# Mutational analysis of a nanobody designed against an Exiguobacterium GntR protein

The target was a GntR-type helix-turn-helix regulatory protein from Exiguobacterium, possibly a single domain of it.

Target sequence: MEKKRNAFETNISAIKTMIEKDGFVPGDRIPSERELAERLSISRPSVREALRTLAYLGIIETRHGGGSFLLNRDDHTYIQIIAQFLVTGDSKFEDLAGTLRLLEQAAFVQLADVSILEEHVDSDAAFRETLIATIDNDLFERIWRQVNAFYQSFGQGELYTRAEREAFLKRS

Starting nanobody (VHH): EVQLVESGGGLVQAGGSLRLSCVASGITGNMKSMAWYRQPPGNERDWVATIMILMTLYADSVKGRFTVSRDNAKNTLYLQMNSLEPEDTATYYCWDKDRDIWGQGTLVTVSS

Predicted starting complex, target first:
């Protein structure tokens, strides 16, 4: 028995596949509603609904004068909205710190060359940001960035002391 | 409500060993990120070791001699101290890094 896929999900997938196959990059104008409808054999109202959802998710933006443009996906508006309902009270501060430490430990145990962190030992923020970037996983970094922003808005101080950062550098 | 109580301190001769315990009471979950600090007489607190879920870090002065471990079933953090030197004389504190709670300390004296 085949799984049913609603038309909306199918339309989103078709647009995503076209973006990938045609080599669109952030900043590019994607095809118009009419052009997408023709290319994908989808009604224009259905394309409009899909584009509206992509814009809400921060994947595209519609600009004055028309046209939709592929975004860099740096804005996690949807995730931020959900997280605001999940992050309440003082006990969540502990959970944010713990989550950051777990994500950063995962990046650290996979890091082949710790020397990239040496120039950042004097800054907890720069040290941690550099470490996370080495994972080379855009979604992982976006999740970390969101949790870190919430932590910084509620918390004080560094996640690691300078002595701890120095000890990270001396592992073998 | 959450409290950390260190124990196991005392007088030991140089070259000896001692095991410190830090028992957490009033917690409902596991100890996750914990550290040991020490304060030599008349001096500032110095970092000794940090234990996290995936890794453990040691200060250079204790690396190879001290081992931190924990028993989550007992909510207890341990510091095994071997090859003790007079310079290890200090009051030892445990710290719950996530909750920002310190213990009251336990004195270790290493005689020559």
């Amino acid at each position: 028995m085949e799984k049913k896929r609603n038309a909306f999900e199918t339309n989103i997938s078709a647009i995503k596949t076209m973006i990938e196959k045609d080599g669109f990059v952030p900043g590019d104008r994607i095809p118009s509603e009419r052009e997408l409808a023709e290319r994908l054999s989808i009604s224009r109202p259905s394309v409009r609904e899909a584009l509206r959802t992509l814009a809400y998710l921060g994947i595209i933006e519609t600009r004055h004068g028309g046209g939709s443009f592929l975004l860099n996906r740096d804005d996690h508006t949807y995730i931020q909205i959900i997280a605001q309902f999940l992050v309440t009270g003082d006990s969540k501060f502990e959970d944010l710190a713990g989550t950051l430490r777990l994500l950063e430990q995962a990046a650290f145990v996979q890091l082949a060359d710790v020397s990239i962190l040496e120039e950042h030992v004097d800054s907890d923020a720069a040290f941690r940001e550099t470490l996370i970037a080495t994972i080379d996983n855009d979604l992982f970094e976006r999740i970390w960035r969101q949790v870190n922003a919430f932590y910084q808005s509620f918390g004080q101080g560094e996640l690691y002391t300078r002595a701890e950062r120095e000890a990270f550098l001396k592992r073998s | 409500e959450v409290q950390l109580v260190e124990s196991g301190g005392g007088l030991v001769q140089a070259g000896g060993s001692l095991r410190l315990s830090c028992v957490a009471s009033g917690i409902t979950g596991n100890m996750k990120s914990m550290a040991w600090y020490r304060q030599p007489p008349g001096n500032e607190r110095d970092w000794v070791a940090t234990i996290m879920i995936l890794m453990t870090l040691y200060a250079d002065s204790v690396k190879g001699r001290f081992t931190v471990s924990r028993d989550n079933a007992k909510n207890t953090l341990y510091l095994q101290m071997n090859s003790l030197e007079p310079e290890d004389t200090a009051t030892y504190y445990c710290w719950d890094k996530d909750r920002d709670i310190w213990g009251q300390g336990t004195l270790v004296t290493v005689s020559s």

The site comprised helical residues between Glu94 and Val109 and between Ala163 and Arg171, plus the loop from Leu159 to Thr161. Numbering is sequential along each chain and follows no antibody scheme.

All structures and binding effects were computed and would need confirmation by experiment. Each step mutated the reference, meaning the best nanobody up to that point, and was compared with it.

## 1. Ile53 to Gln

Ile53 to Gln in CDR2 was a probable improvement in target binding. Isoleucine had rested against target Leu102, with a backbone hydrogen bond to Gln105. Glutamine gave up that bond but kept the Leu102 contact and hydrogen-bonded to the target's Gly98 backbone, suggesting that a polar tip suited this spot. Binder Lys32 also gained a salt bridge to target Asp95. This design became the reference.

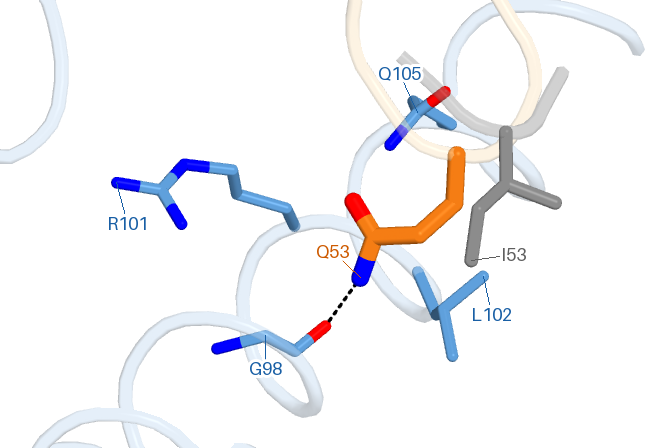
Ile53 to Gln beside target Gly98, Arg101, Leu102 and Gln105, with the old side chain gray, the new one orange and target residues blue. In every panel, a dashed line is a polar contact in that particular model; the text counts only contacts that most of the models share.

## 2. Met55 to Leu

When Met55 to Leu was tried in CDR2, predicted binding held steady. Leucine retained contact with target Gln105, Phe108 and Arg171 and exchanged Phe168 for Val109, apparently an even hydrophobic trade. The reference was unchanged.

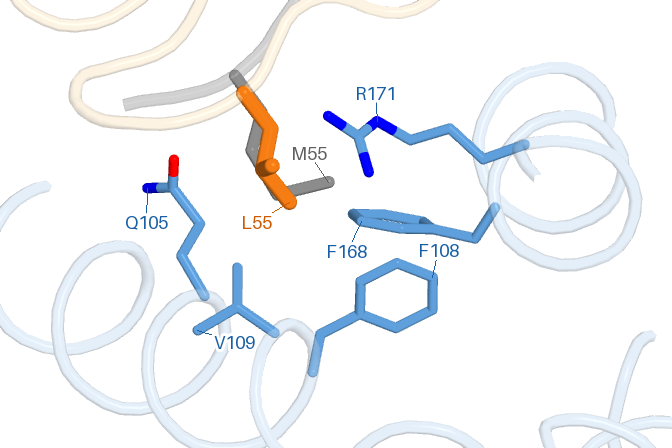
Met55 to Leu with target Gln105, Phe108, Val109, Phe168 and Arg171.

## 3. Gln53 to Trp

Calculations indicated that Gln53 to Trp disfavored complex formation. Tryptophan still touched target Leu102 but lacked the hydrogen bond to Gly98, and binder Met55 lost its backbone bond to target Gln105. The bulky ring may have unsettled CDR2, and glutamine was retained.

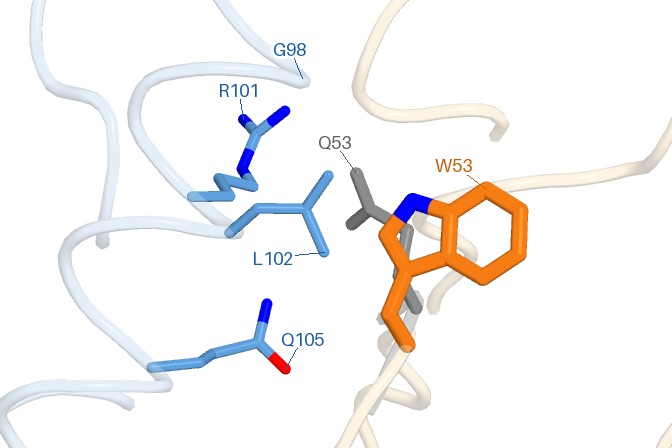
Gln53 to Trp with target Gly98, Arg101, Leu102 and Gln105.

## 4. Met55 to Phe and Tyr58 to Ile

Met55 to Phe with Tyr58 to Ile, both in CDR2, was a probable impairment. Phenylalanine added target Val109 to methionine's contacts but lost the backbone hydrogen bond to Gln105. Position 58 only grazed target Ala167 in either form. The loss could not be assigned to one mutation, and neither was kept.

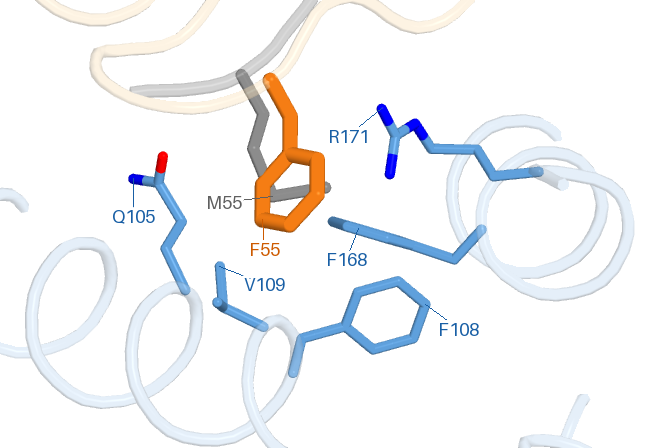
Met55 to Phe with target Gln105, Phe108, Val109, Phe168 and Arg171.

## 5. Leu54 to Met

Leu54 to Met in CDR2 left modelled binding about level. Both residues lay against target Leu102 and Gln105 and bonded to Gln105 through the backbone, an interaction that needs no particular side chain. Leucine stayed.

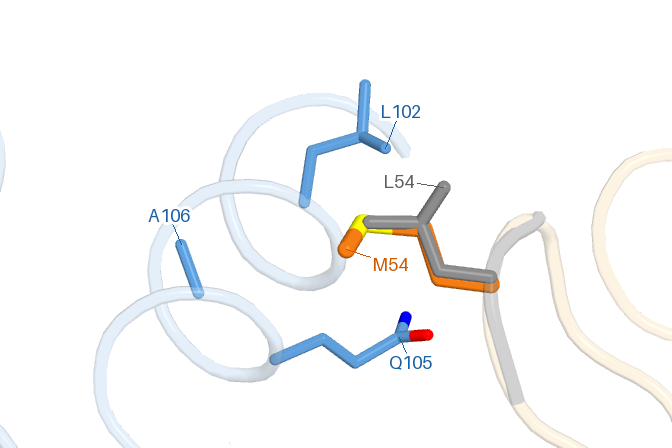
Leu54 to Met with target Leu102, Gln105 and Ala106.

## 6. Ser33 to Asp

Ser33 to Asp in CDR1 was calculated to be neutral toward complex formation. Aspartate kept serine's contact with target Arg101 and added a salt bridge to it. However, binder Gln53 lost its bond to target Gly98, which may have offset the gain. The mutation was not adopted.

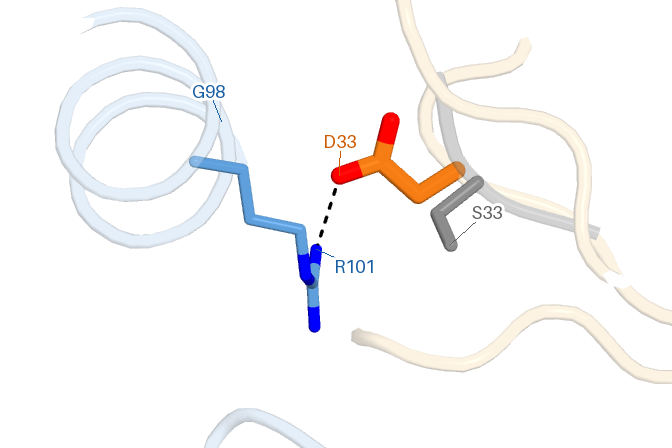
Ser33 to Asp with target Gly98 and Arg101.

## 7. Ser33 to Asn

Ser33 to Asn probably made little difference to binding. Asparagine met target Arg101 as serine had, and binder Gln53 gained a hydrogen bond to that arginine. Additional polar bonding here again brought no evident benefit, and the reference stood.

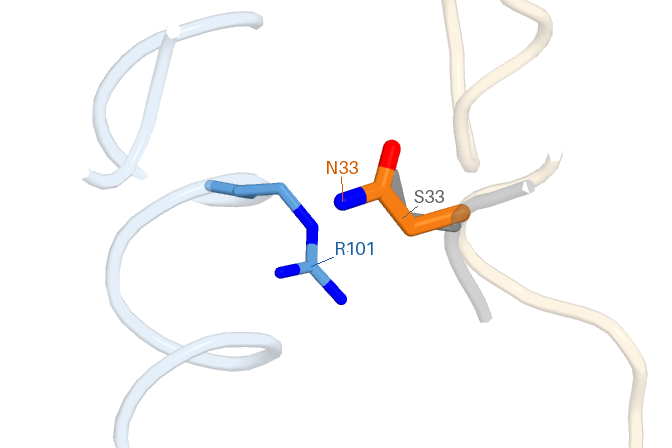
Ser33 to Asn with target Arg101.

## 8. Met52 to Tyr

With Met52 to Tyr in CDR2, predicted binding dropped. Methionine had fitted among target Arg101, Gln105, Tyr160 and Phe168. Tyrosine hydrogen-bonded to Glu164 but left Phe168, while binder Gln53, Met55 and Lys97 lost hydrogen bonds to the target. A rigid ring seemed to fit less well than the flexible methionine, which was retained.

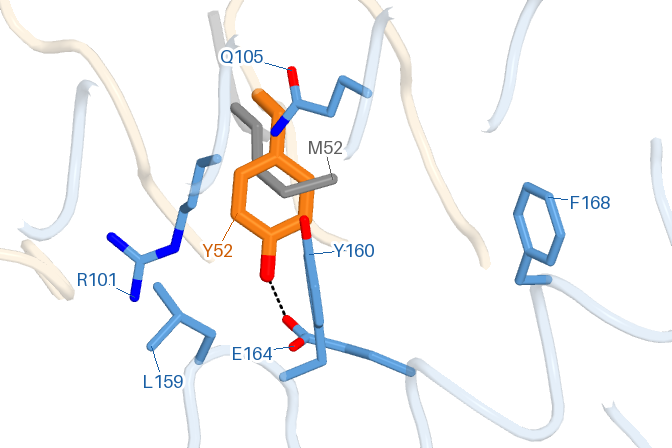
Met52 to Tyr with target Arg101, Gln105, Leu159, Tyr160, Glu164 and Phe168.

## 9. Leu57 to Pro

Calculations showed Leu57 to Pro in CDR2 to be neutral for binding. Leucine had spanned target Glu164, Ala167, Phe168 and Arg171, whereas proline touched only Phe168. Binder Met52 picked up Glu164, but the contacts did not fully explain this tolerance. Leucine remained.

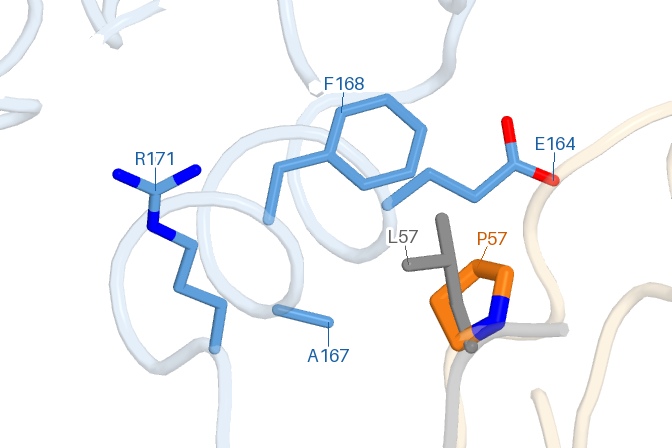
Leu57 to Pro with target Glu164, Ala167, Phe168 and Arg171.

## 10. Gln53 to Trp and Lys97 to Gln

Gln53 to Trp with Lys97 to Gln in CDR3 was a probable impairment, and a large one. Tryptophan again lacked the bond to target Gly98. Lysine had formed a salt bridge with target Glu164 and a hydrogen bond to the Leu159 backbone, whereas glutamine only hydrogen-bonded to Glu164. Because tryptophan alone had cost less in step 3, removing the charge likely added to the loss. Both mutations were discarded.

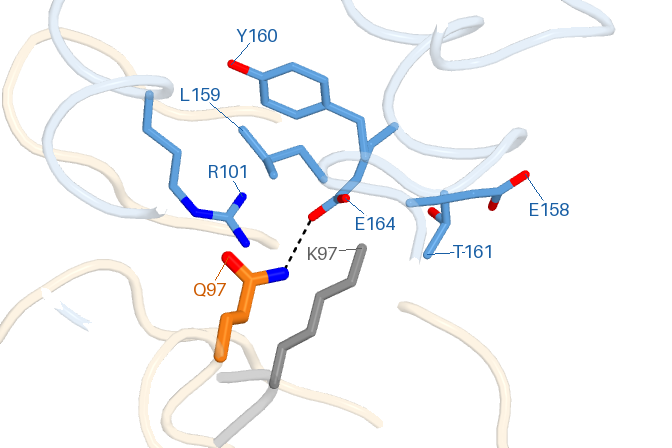
Lys97 to Gln with target Arg101, Glu158, Leu159, Tyr160, Thr161 and Glu164.

## 11. Asp98 to Glu

Asp98 to Glu in CDR3 lowered modelled binding. Aspartate had touched target Glu94 and formed a salt bridge with Arg101. Glutamate carried the same charge yet only skimmed these residues, so its extra methylene probably misplaced the carboxylate. Aspartate was kept.

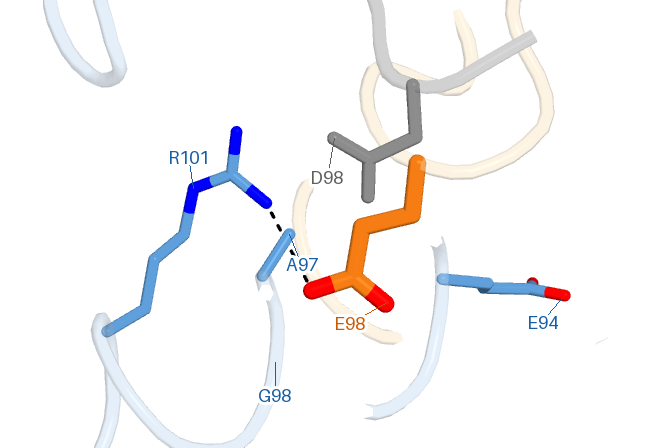
Binder Asp98 to Glu with target Glu94, Ala97, Gly98 and Arg101.

## 12. Leu54 to Ile

Leu54 to Ile was computed to neither favor nor disfavor the complex. Contacts with target Leu102 and Gln105 persisted, including the backbone hydrogen bond. As in step 5, a hydrophobic residue of similar size appeared sufficient, and the reference was unchanged.

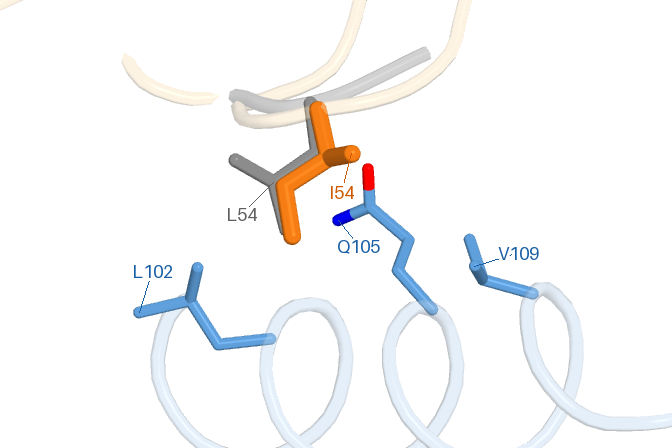
Leu54 to Ile with target Leu102, Gln105 and Val109.

## 13. Asp98 to Gly and Arg99 to Ser

Asp98 to Gly with Arg99 to Ser, both in CDR3, probably impaired binding. The salt bridges from Asp98 to target Arg101 and from Arg99 to target Glu94 disappeared. Glycine scarcely reached Glu94, and serine made no lasting contact. Lost charge pairing was the likely cause, although the individual effects were not separated. Neither mutation was carried forward.

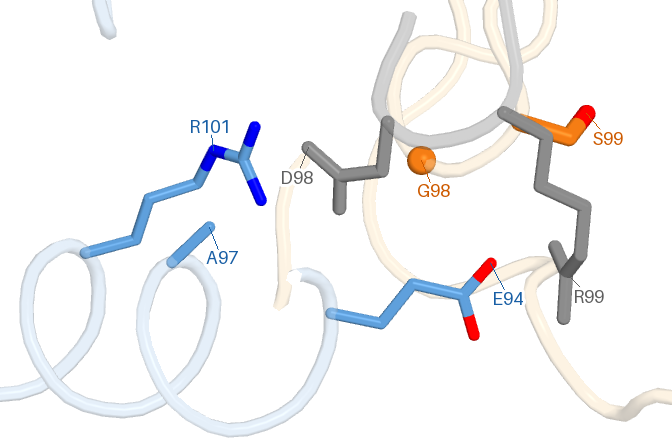
Binder Asp98 to Gly and Arg99 to Ser with target Glu94, Ala97 and Arg101.

## 14. Gln53 to Ile and Lys97 to Ser

When Gln53 to Ile and Lys97 to Ser were tried together, predicted binding fell sharply. Isoleucine reversed step 1, exchanging the bond to target Gly98 for a backbone bond to Gln105. The short, neutral serine lost lysine's bonds to target Leu159 and Glu164. Both mutations plausibly contributed, and neither was kept.

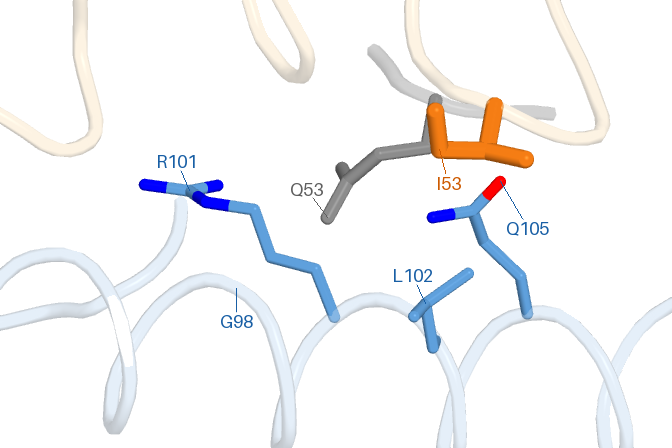
Gln53 to Ile with target Gly98, Arg101, Leu102 and Gln105.

## 15. Ser33 to Ala and Met55 to Leu

Calculations indicated that Ser33 to Ala with Met55 to Leu favored complex formation. Alanine preserved the contact with target Arg101. Leucine kept target Gln105 and Phe108, reaching Val109 in place of Phe168 and Arg171, and binder Gln53 gained a hydrogen bond to Gln105. Since leucine alone had been neutral in step 2, the benefit presumably came from alanine or from the combination. Both entered the reference.

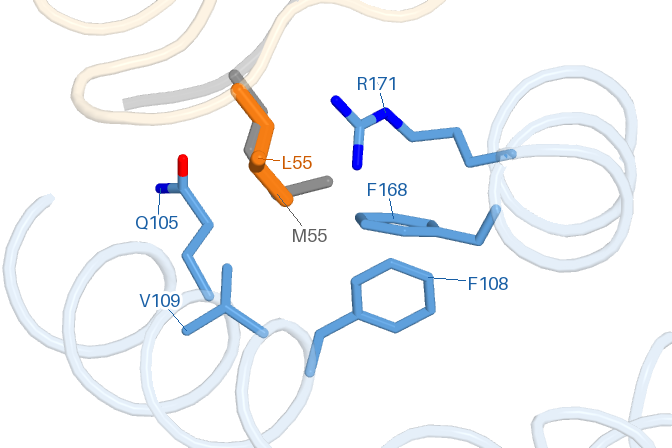
Met55 to Leu with target Gln105, Phe108, Val109, Phe168 and Arg171.

## 16. Lys32 to Asn

Lys32 to Asn in CDR1 was a probable improvement. Lysine had touched target Glu94 and formed a salt bridge with Asp95. Asparagine instead hydrogen-bonded to the Glu94 backbone and sat against Gly98. A short amide close to the helix may have been worth more than an ion pair on a long, mobile side chain. This design became the reference.

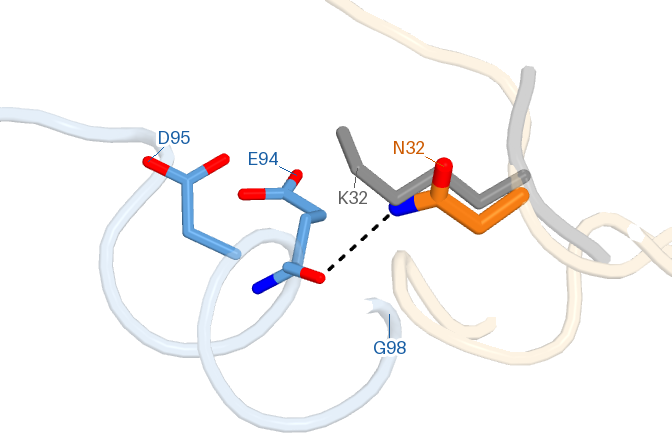
Lys32 to Asn with target Glu94, Asp95 and Gly98.

## 17. Ala33 to Val

Ala33 to Val reduced predicted binding. Valine still touched target Arg101, but binder Met52 lost contact with that arginine and binder Thr56 lost its backbone hydrogen bond to target Arg171. The branched side chain may have crowded the interface, and alanine was retained.

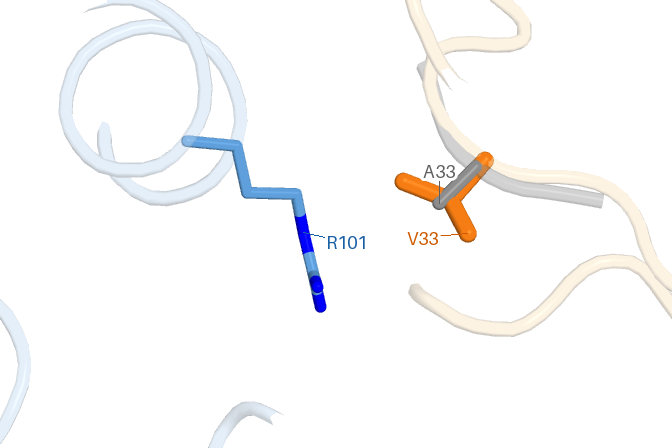
Ala33 to Val with target Arg101.

## 18. Ala33 to Glu

Ala33 to Glu was calculated to strongly disfavor complex formation. Glutamate touched target Arg101 without forming a salt bridge. Binder Asn32 lost its contacts with target Glu94 and Gly98, and binder Met52 again lost Arg101. The longer side chain probably displaced its neighbors, and the mutation was rejected.

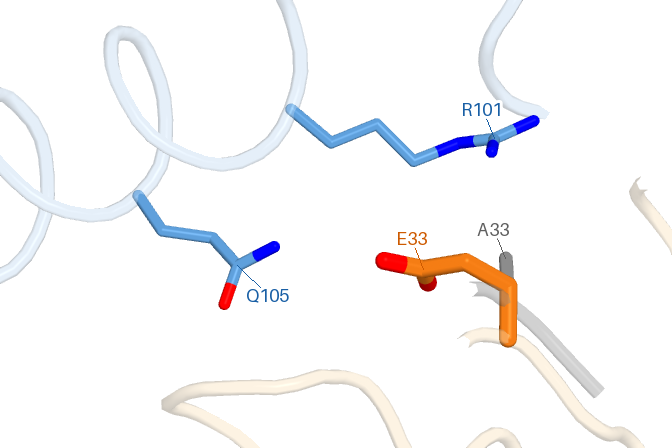
Ala33 to Glu with target Arg101 and Gln105.

## Final design and requirements of the site

The best design was that of step 16, carrying Lys32 to Asn, Ser33 to Ala, Ile53 to Gln and Met55 to Leu. It was predicted to bind far better than the starting nanobody, and its interface was modelled with confidence.

Final sequence: EVQLVESGGGLVQAGGSLRLSCVASGITGNMNAMAWYRQPPGNERDWVATIMQLLTLYADSVKGRFTVSRDNAKNTLYLQMNSLEPEDTATYYCWDKDRDIWGQGTLVTVSS

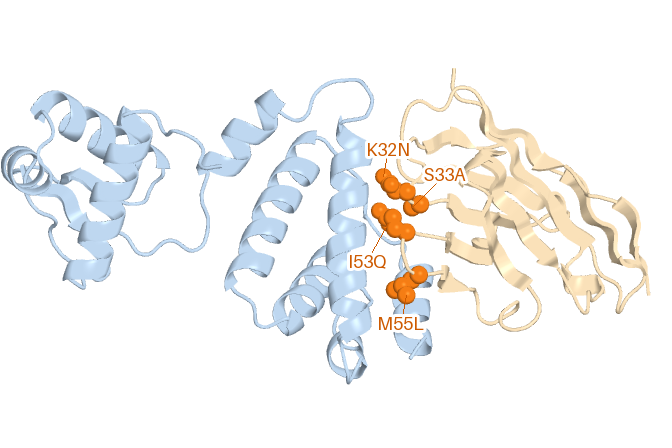
The final complex, with the target pale blue, the nanobody pale orange and side chains that differ from the start shown as orange spheres.

The predictions favored amides at binder positions 32 and 53, hydrogen-bonded to the target backbone at Glu94 and Gly98, with a small residue, preferably alanine, at 33 against target Arg101. In CDR2 they favored flexible methionine at 52 and medium-sized hydrophobic residues at 54 and 55, covering target Leu102, Gln105, Phe108 and Phe168. Position 57 accepted leucine or proline.

In CDR3, the predictions favored retaining Lys97, Asp98 and Arg99, paired with target Glu164, Arg101 and Glu94, respectively. Binder Trp47, Thr50 and Asp60 also contacted the target helix from Ala163 to Lys170, but were never varied.

The changes to avoid, according to the predictions, were tyrosine at 52, tryptophan at 53, valine or glutamate at 33 and glutamate at 98. Phenylalanine at 55 and removal of CDR3 charges were also disfavored, though tested only in paired mutations. Overall, the modelled site favored closely fitting side chains that left neighboring hydrogen bonds intact over added bulk or charge.